Client: How does this 77-residue minibinder sit on its target, a P/Homo B domain-containing protein from Paenibacillus?

The target sequence, possibly one domain of the protein, is: MNKKKLSAAILATAMLTLTSVASAAEVVKGNPNQQPSVSTTVSGATQEYVDIRTKVIDEAIFYPMDAILISNVTHTGSTAYKGEFTTAKGNGDQLNVWVNNKASTPVYVTISRDGTDIHSSYKLDGGAQKTFNFIQYVPEGGITGNWKVYVYNSDGSKYNLNINARQF

The starting design is: MITINFDKIDGLYTSTIDDPDTVKIVMAPTIRDLVEFFGRFLRENRFSREDFELVKEALRRFNGDPELLELFDSYYN

Structure prediction before any mutation:
């Protein structure tokens, strides 16, 4: 029974990040439904964290049957982007939200589930892109909820975004 | 470099695994579910004992239940 929001930030920094150990970047070849590639950047949100240099090696990554929730929307103009969708239990345990900021100035991404901000104010620099992968880890399986994707800026610059969302 | 953080928001345990192209956000209803996720995640992706100890220390500071820490540690094999 959880009645309180616990916002405790717990920071753990591993000094091992100073070694010159080559971090393996695993390139996973897939079919035409391949997700965007992964590279390393430090998060702006600081909770309890661990610096792990080793890239994950996955056995096989193939195109699952995806539920398309946002179909590569192009968003331009002066108004912040707001997208809403529902994830259904039977469509898989994971949600990917991909945001490509094609403008030259940063935007900020907030993604909410059932009215709660699950990931807030992620700074996405101009020209950068990011995949937000949500996993609901429950015994019965399936990621559920009513989701909002909010992409905004602080300086009034015009937007130039592509956005995709899928459940799998 | 992968960074991991832990948080609890309105009764839902969350953890963020940040990578340059992907931010993975894990949501679990109990701390035990979160522990089980990370135990499996590190094992299946062949993280070192050293990495297990770093994550174990982070879990201890976030929620230091000795039984759950022992459960987490048991995934390293």
């Amino acid at each position: 029974m959880n009645k309180k929001k616990l916002s405790a930030a717990i920071l753990a920094t591993a000094m091992l990040t100073l070694t010159s150990v080559a971090s393996a970047a695993e390139v996973v070849k897939g079919n035409p439904n391949q997700q965007p590639s992964v590279s390393t950047t430090v998060s702006g949100a600081t909770q309890e964290y661990v610096d792990i240099r080793t890239k994950v090696i996955d056995e096989a990554i193939f195109y699952p049957m995806d539920a398309i929730l946002i179909s590569n929307v192009t968003h331009t103009g002066s108004t912040a982007y707001k997208g809403e969708f529902t994830t259904a239990k039977g469509n898989g345990d994971q949600l990917n939200v991909w945001v490509n900021n094609k403008a030259s100035t940063p935007v900020y991404v907030t993604i909410s589930r059932d009215g709660t901000d699950i990931h807030s104010s992620y700074k996405l620099d101009g020209g950068a892109q990011k995949t937000f992968n949500f996993i609901q880890y429950v015994p019965e399986g399936g990621i559920t909820g009513n989701w909002k994707v909010y992409v905004y800026n602080s300086d009034g610059s015009k937007y130039n975004l592509n956005i995709n969302a899928r459940q799998f | 470099m992968i960074t991991i953080n832990f948080d609890k928001i309105d009764g839902l345990y969350t953890s963020t695994i940040d990578d340059p192209d992907t931010v993975k956000i894990v949501m679990a209803p109990t701390i035990r579910d979160l522990v089980e996720f990370f135990g499996r995640f590190l094992r299946e992706n062949r993280f070192s004992r050293e990495d297990f100890e770093l994550v174990k220390e982070a879990l201890r500071r976030f929620n230091g239940d000795p039984e759950l820490l022992e459960l987490f540690d048991s995934y390293y094999n």

Consultant: Every structure and outcome here is a computed prediction, with nothing measured in an experiment. The binder's third strand pairs with a target strand, the backbones of V23, I25 and M27 hydrogen-bonding along target T131, N133, I135 and Y137. Binder V23 rests against target K130 and F132, I25 against H119 and F134, and M27 among R113, I118, Q136, I143 and W147. Nearby, binder D18 forms a salt bridge with target K130, and binder D10 hydrogen-bonds to target T116. This is our first reference, meaning the best design so far, on which each variant is built.

Client: What does D21G do, in the loop before the third strand?

Consultant: It is predicted to be harmless, and the reference stays. Position 21 bonds to target T131 through its backbone, which glycine can also do. The pose shifts and binder P20 loses its hydrogen bond to target K130, at no evident cost.

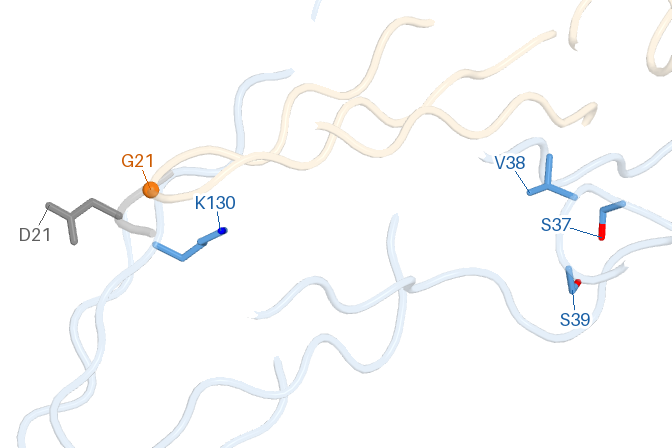
D21G is shown near target S37, V38, S39 and K130, with the old side chain gray, the new one orange and target residues blue. Only one of the repeated predictions is pictured each time, with dashes for its possible hydrogen bonds; the description keeps to bonds found in a majority of the models.

Client: And V23Y, in the third strand?

Consultant: It ranks far lower. Valine fits against target K130 and F132 within the paired strands, whereas the tyrosine variant cannot be placed reliably. The large ring probably lacks room there.

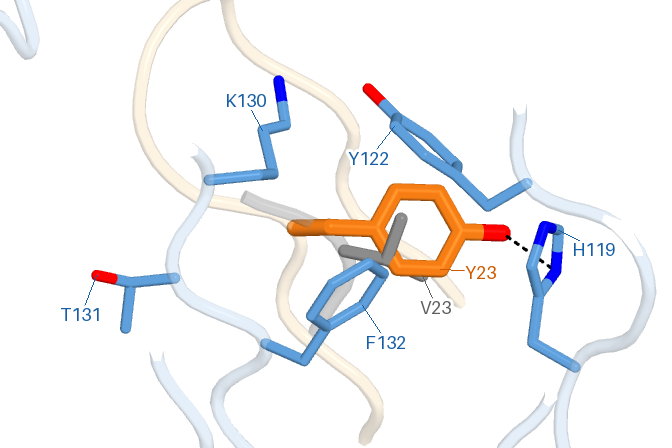
V23Y is shown with target H119, Y122, K130, T131 and F132.

Client: What about D19M, in the second strand?

Consultant: It is predicted to be helpful and gives us a new reference. Either residue makes a backbone hydrogen bond to target K130, so the local contact doesn't explain the gain. The pose shifts, bringing binder V23 against target H119, while binder D10 loses its hydrogen bond to target T116.

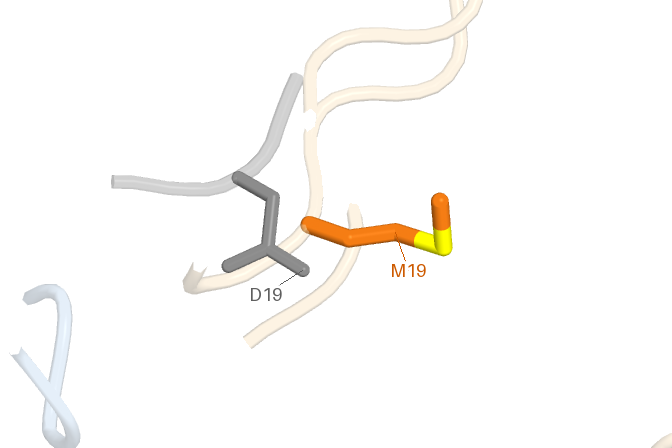
D19M is shown with the old binder laid onto the new pose and no target residue close enough to draw.

Client: Suppose D21G, F37Y, F41W and F47L come together?

Consultant: That variant ranks higher, and all four changes carry forward. In the first helix, binder F37 touches target Y137, while Y37 reaches I135 as well. Binder L47, in a loop, grazes target L16 where phenylalanine has no stable contact. Position 41 has no lasting partner either way, and G21 keeps its backbone bond. Broader packing by the tyrosine may contribute, but no single change can take the credit.

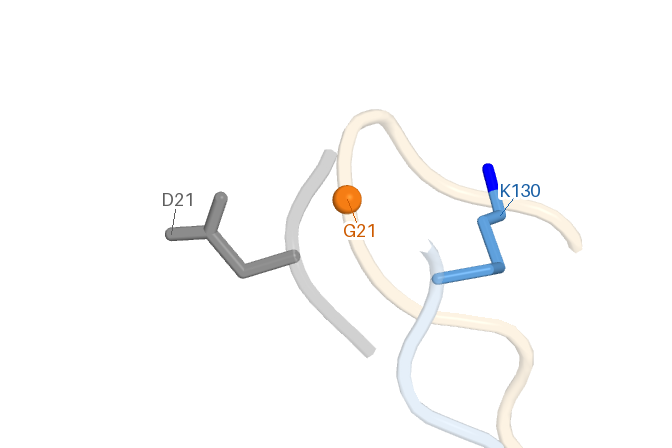
D21G is shown near target K130, with the old binder laid onto the new pose.

Client: How about D7K, V23G, K24R and M27E?

Consultant: Together they are expected to reduce affinity greatly, and the pose is different. Binder G23 keeps the backbone pairing but gives up valine's packing against target H119, Y122, K130 and F132. Binder E27 gains a salt bridge to target R113 and contact with I118, but loses methionine's contacts with Q136, I143 and W147. Binder R24 holds target N133 but leaves I135, and position 7 remains marginal. Lost nonpolar packing is a likely cause, though the changes aren't separated.

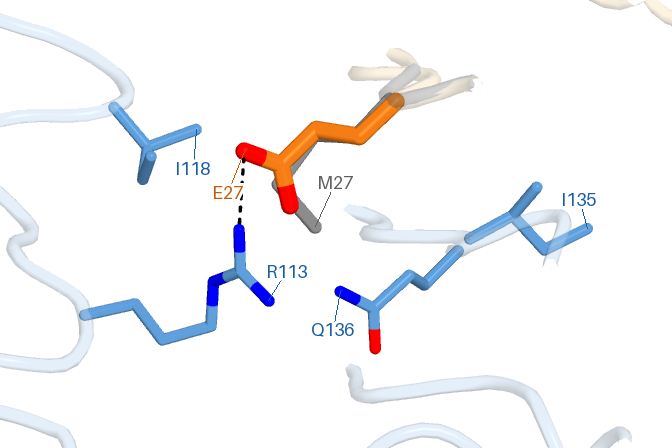
M27E is shown with target R113, I118, I135 and Q136, the old binder laid onto the new pose.

Client: What happens with D18Y, in the second strand?

Consultant: It ranks about level, so the reference keeps D18. The salt bridge to target K130 gives way to ring packing against target H119 and Y122 in a shifted pose. One interaction plausibly compensates for the other.

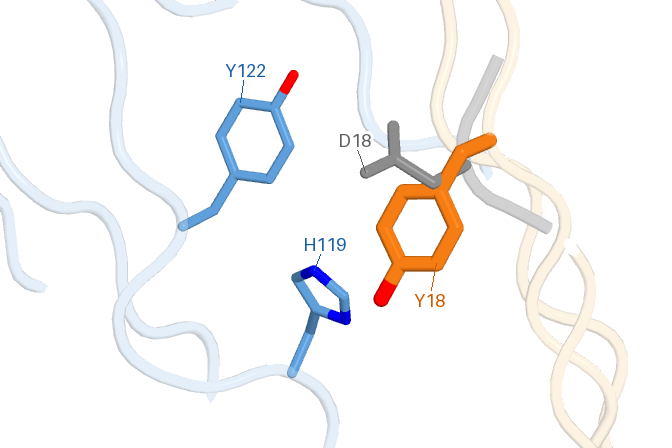
D18Y is shown with target H119 and Y122, the old binder laid onto the new pose.

Client: And V26M, in the third strand?

Consultant: It is predicted to be harmless, but isn't kept. Valine only brushes target I135 and Y137, and methionine only I135, so this side chain seems to contribute little. The pose shifts, and binder P29 leaves target V138.

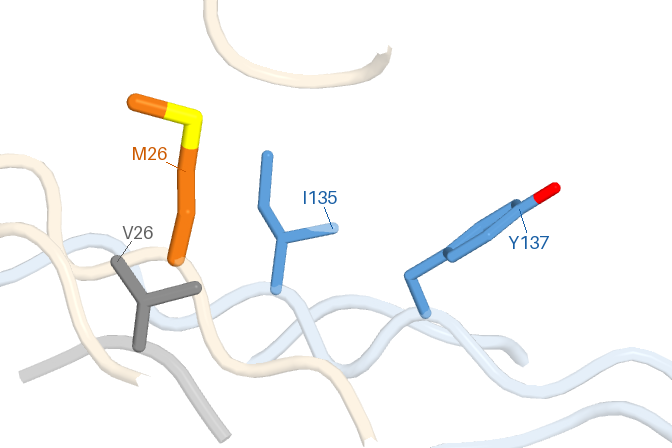
V26M is shown with target I135 and Y137.

Client: What do N5D, D18N, I25E and R46E do together?

Consultant: They make a far poorer predicted binder, with no dependable placement on the target. In the reference, binder I25 lies against target F134 and D18 pairs with target K130, while binder N5 and R46 have little contact. Putting a charge against an aromatic ring makes I25E the chief suspect, especially as D18Y tolerates losing the salt bridge, but that is an inference.

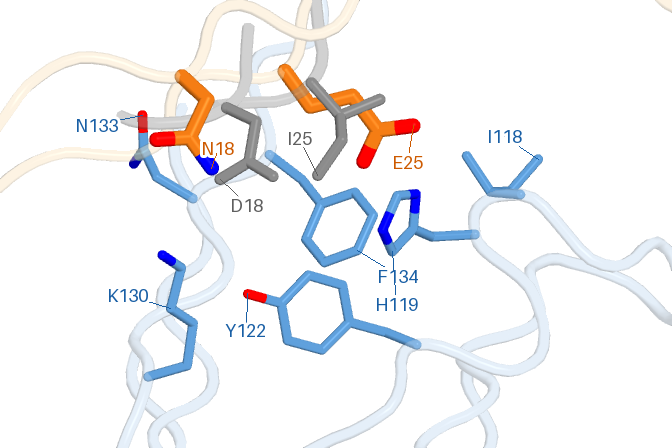
I25E and D18N are shown with target I118, H119, Y122, K130, N133 and F134, the variant laid onto the earlier pose.

Client: And D7P, S15T, M27E and D51E?

Consultant: This variant ranks lower. Binder E27 again pairs with target R113 and loses I143 and W147. In the second helix, E51 drops aspartate's contact with target L16. Binder position 7 goes from skimming target K3 to resting on A9, and position 15 has no stable partner either way. Both variants with M27E suggest that the salt bridge doesn't repay the lost hydrophobic contact, though neither isolates it.

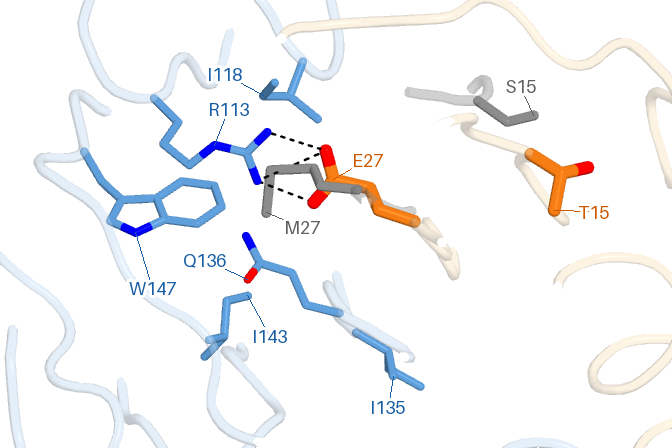
M27E and S15T are shown with target R113, I118, I135, Q136, I143 and W147.

Client: What does F38I do, in the first helix?

Consultant: It is expected to enhance affinity, and it joins the reference. Neither side chain holds a contact with the target, but in the second helix binder A58 now meets target T13, and binder R61 hydrogen-bonds to the T13 backbone. The smaller residue may let the helices settle differently, an indirect effect.

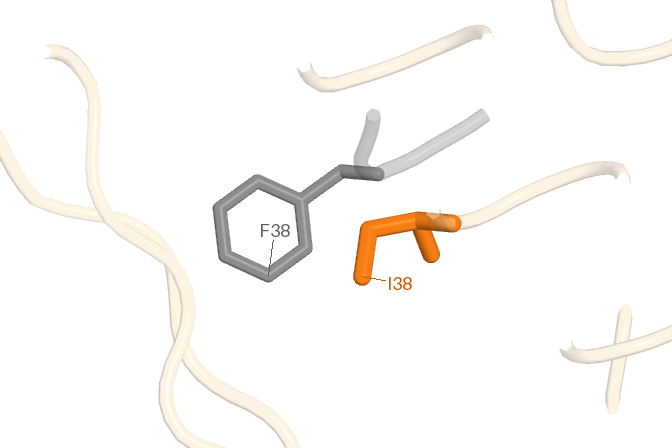
F38I is shown with no target residue near enough to draw.

Client: How does K24R fare by itself?

Consultant: It ranks about the same, and K24 stays. Both long, positive side chains hydrogen-bond to target N133 and lie along I135. Some contacts with target T13 and A14 disappear elsewhere, without a clear penalty.

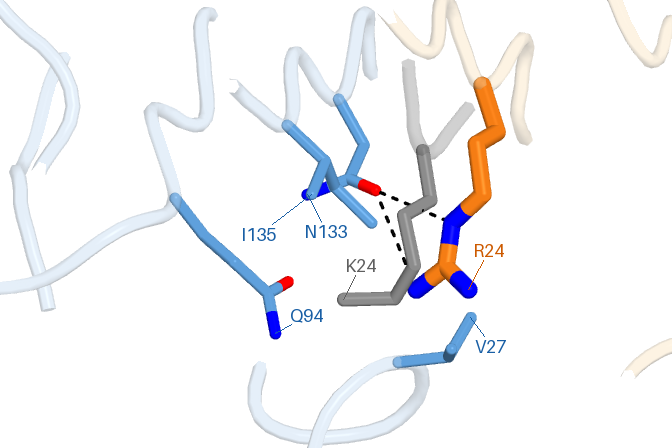
K24R is shown with target V27, Q94, N133 and I135.

Client: What about I2F, F6W, D51W and F62V?

Consultant: The combination is predicted to be harmful. In the first strand, binder I2 pairs its backbone with target L16 and touches L18, whereas F2 merely grazes target I10. Binder T3 and I4 also lose their hold on target A14 to L16. Binder position 51 moves from target L16 to M15, and positions 6 and 62 stay peripheral. Binder D10 gains a salt bridge to target R113 but nears the like-charged D114. The added bulk may dislodge the first strand's pairing.

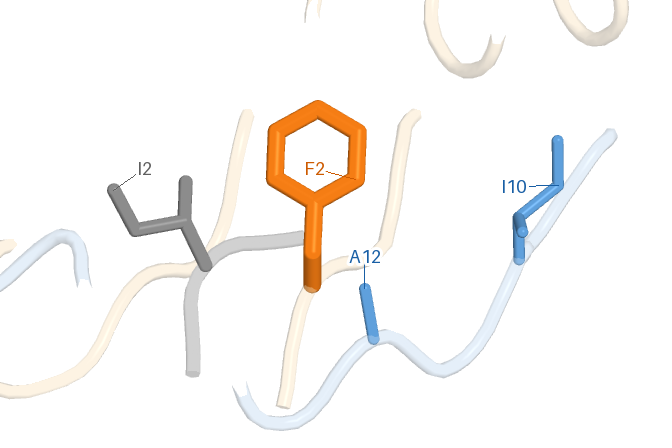
I2F is shown with target I10 and A12, the old binder laid onto the new pose.

Client: And G21D, restoring the aspartate?

Consultant: Predicted affinity is essentially unchanged, so G21 remains. The backbone bond to target T131 persists with either residue. This suggests the earlier gain that includes D21G owes more to F37Y, F41W or F47L.

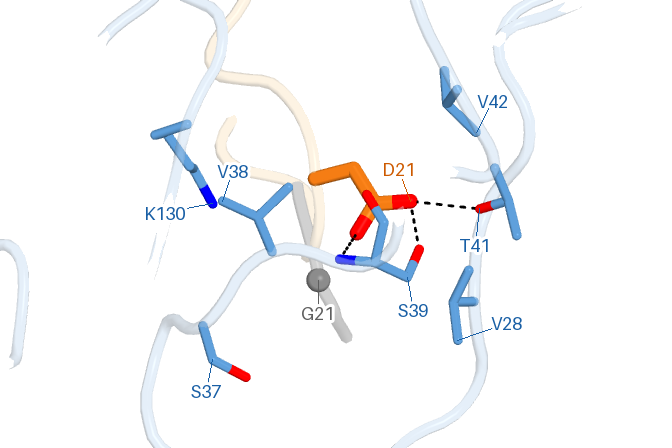
G21D is shown with target V28, S37, V38, S39, T41, V42 and K130.

Client: What comes of T22W, Y37M, N45R and F62I?

Consultant: That variant ranks far lower. Binder W22 still touches target T131, and M37 still meets target I135 and Y137, while positions 45 and 62 lose only faint contacts. These local differences don't explain so large a drop. The shifted pose may matter more, as binder T3, I4 and K24 come away from target M15, L16 and I135, respectively.

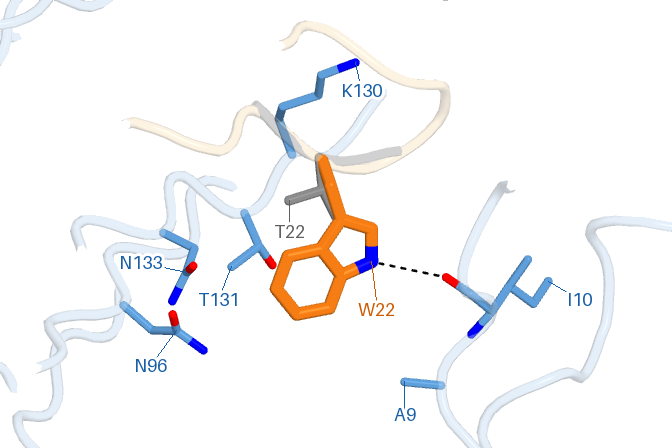
T22W is shown with target A9, I10, N96, K130, T131 and N133, the old binder laid onto the new pose.

Client: And D10L, in the loop after the first strand?

Consultant: It is expected to reduce affinity sharply. Aspartate sits against target T116, whereas leucine lies against target R113. The pose shifts, and binder I2 and I4 lose their backbone bonds to target L16 and A14. A small acidic residue may suit this polar patch and help position the first strand.

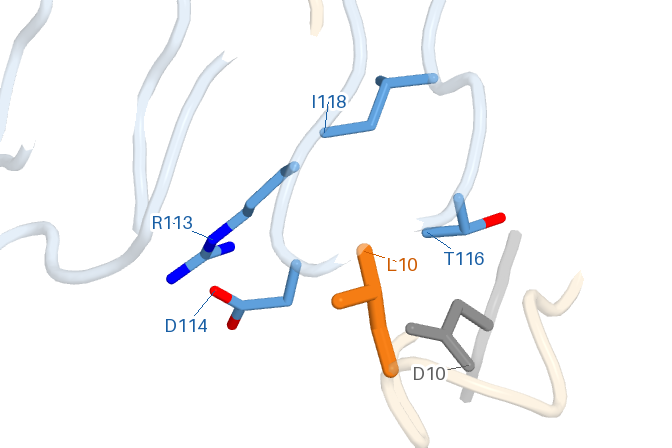
D10L is shown with target R113, D114, T116 and I118.

Client: Which design is best overall?

Consultant: The one carrying D19M, D21G, F37Y, F38I, F41W and F47L. It ranks far higher than the start, and its interface is predicted with confidence.

Its sequence is: MITINFDKIDGLYTSTIDMPGTVKIVMAPTIRDLVEYIGRWLRENRLSREDFELVKEALRRFNGDPELLELFDSYYN

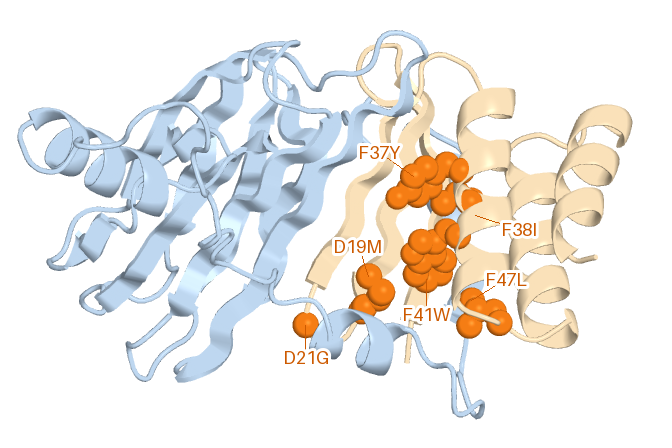
The whole final complex is shown with the target pale blue, the binder pale orange and side chains that differ from the start as orange spheres.

Client: So what does this target want from a binder?

Consultant: The predictions favor backbone pairing along two stretches: the binder's third strand with target T131 to Y137, and its first strand with target A14 to L16. On the binder, they favor compact, nonpolar V23 against target F132, hydrophobic I25 against F134, and flexible, uncharged M27 reaching toward I143. Binder position 24 takes lysine or arginine, and position 10 prefers aspartate to leucine. M19 and I38 are favored, apparently indirectly, while Y37 covers target I135 and Y137 but has support only as part of a group. Binder positions 18, 21 and 26 tolerate the single changes tried.

The predictions argue against tyrosine at binder position 23 and, less certainly because those changes come in groups, against glycine there or glutamate at 25 or 27. They also disfavor changes that pull the first strand away from target M15 and L16, even when new contacts appear elsewhere.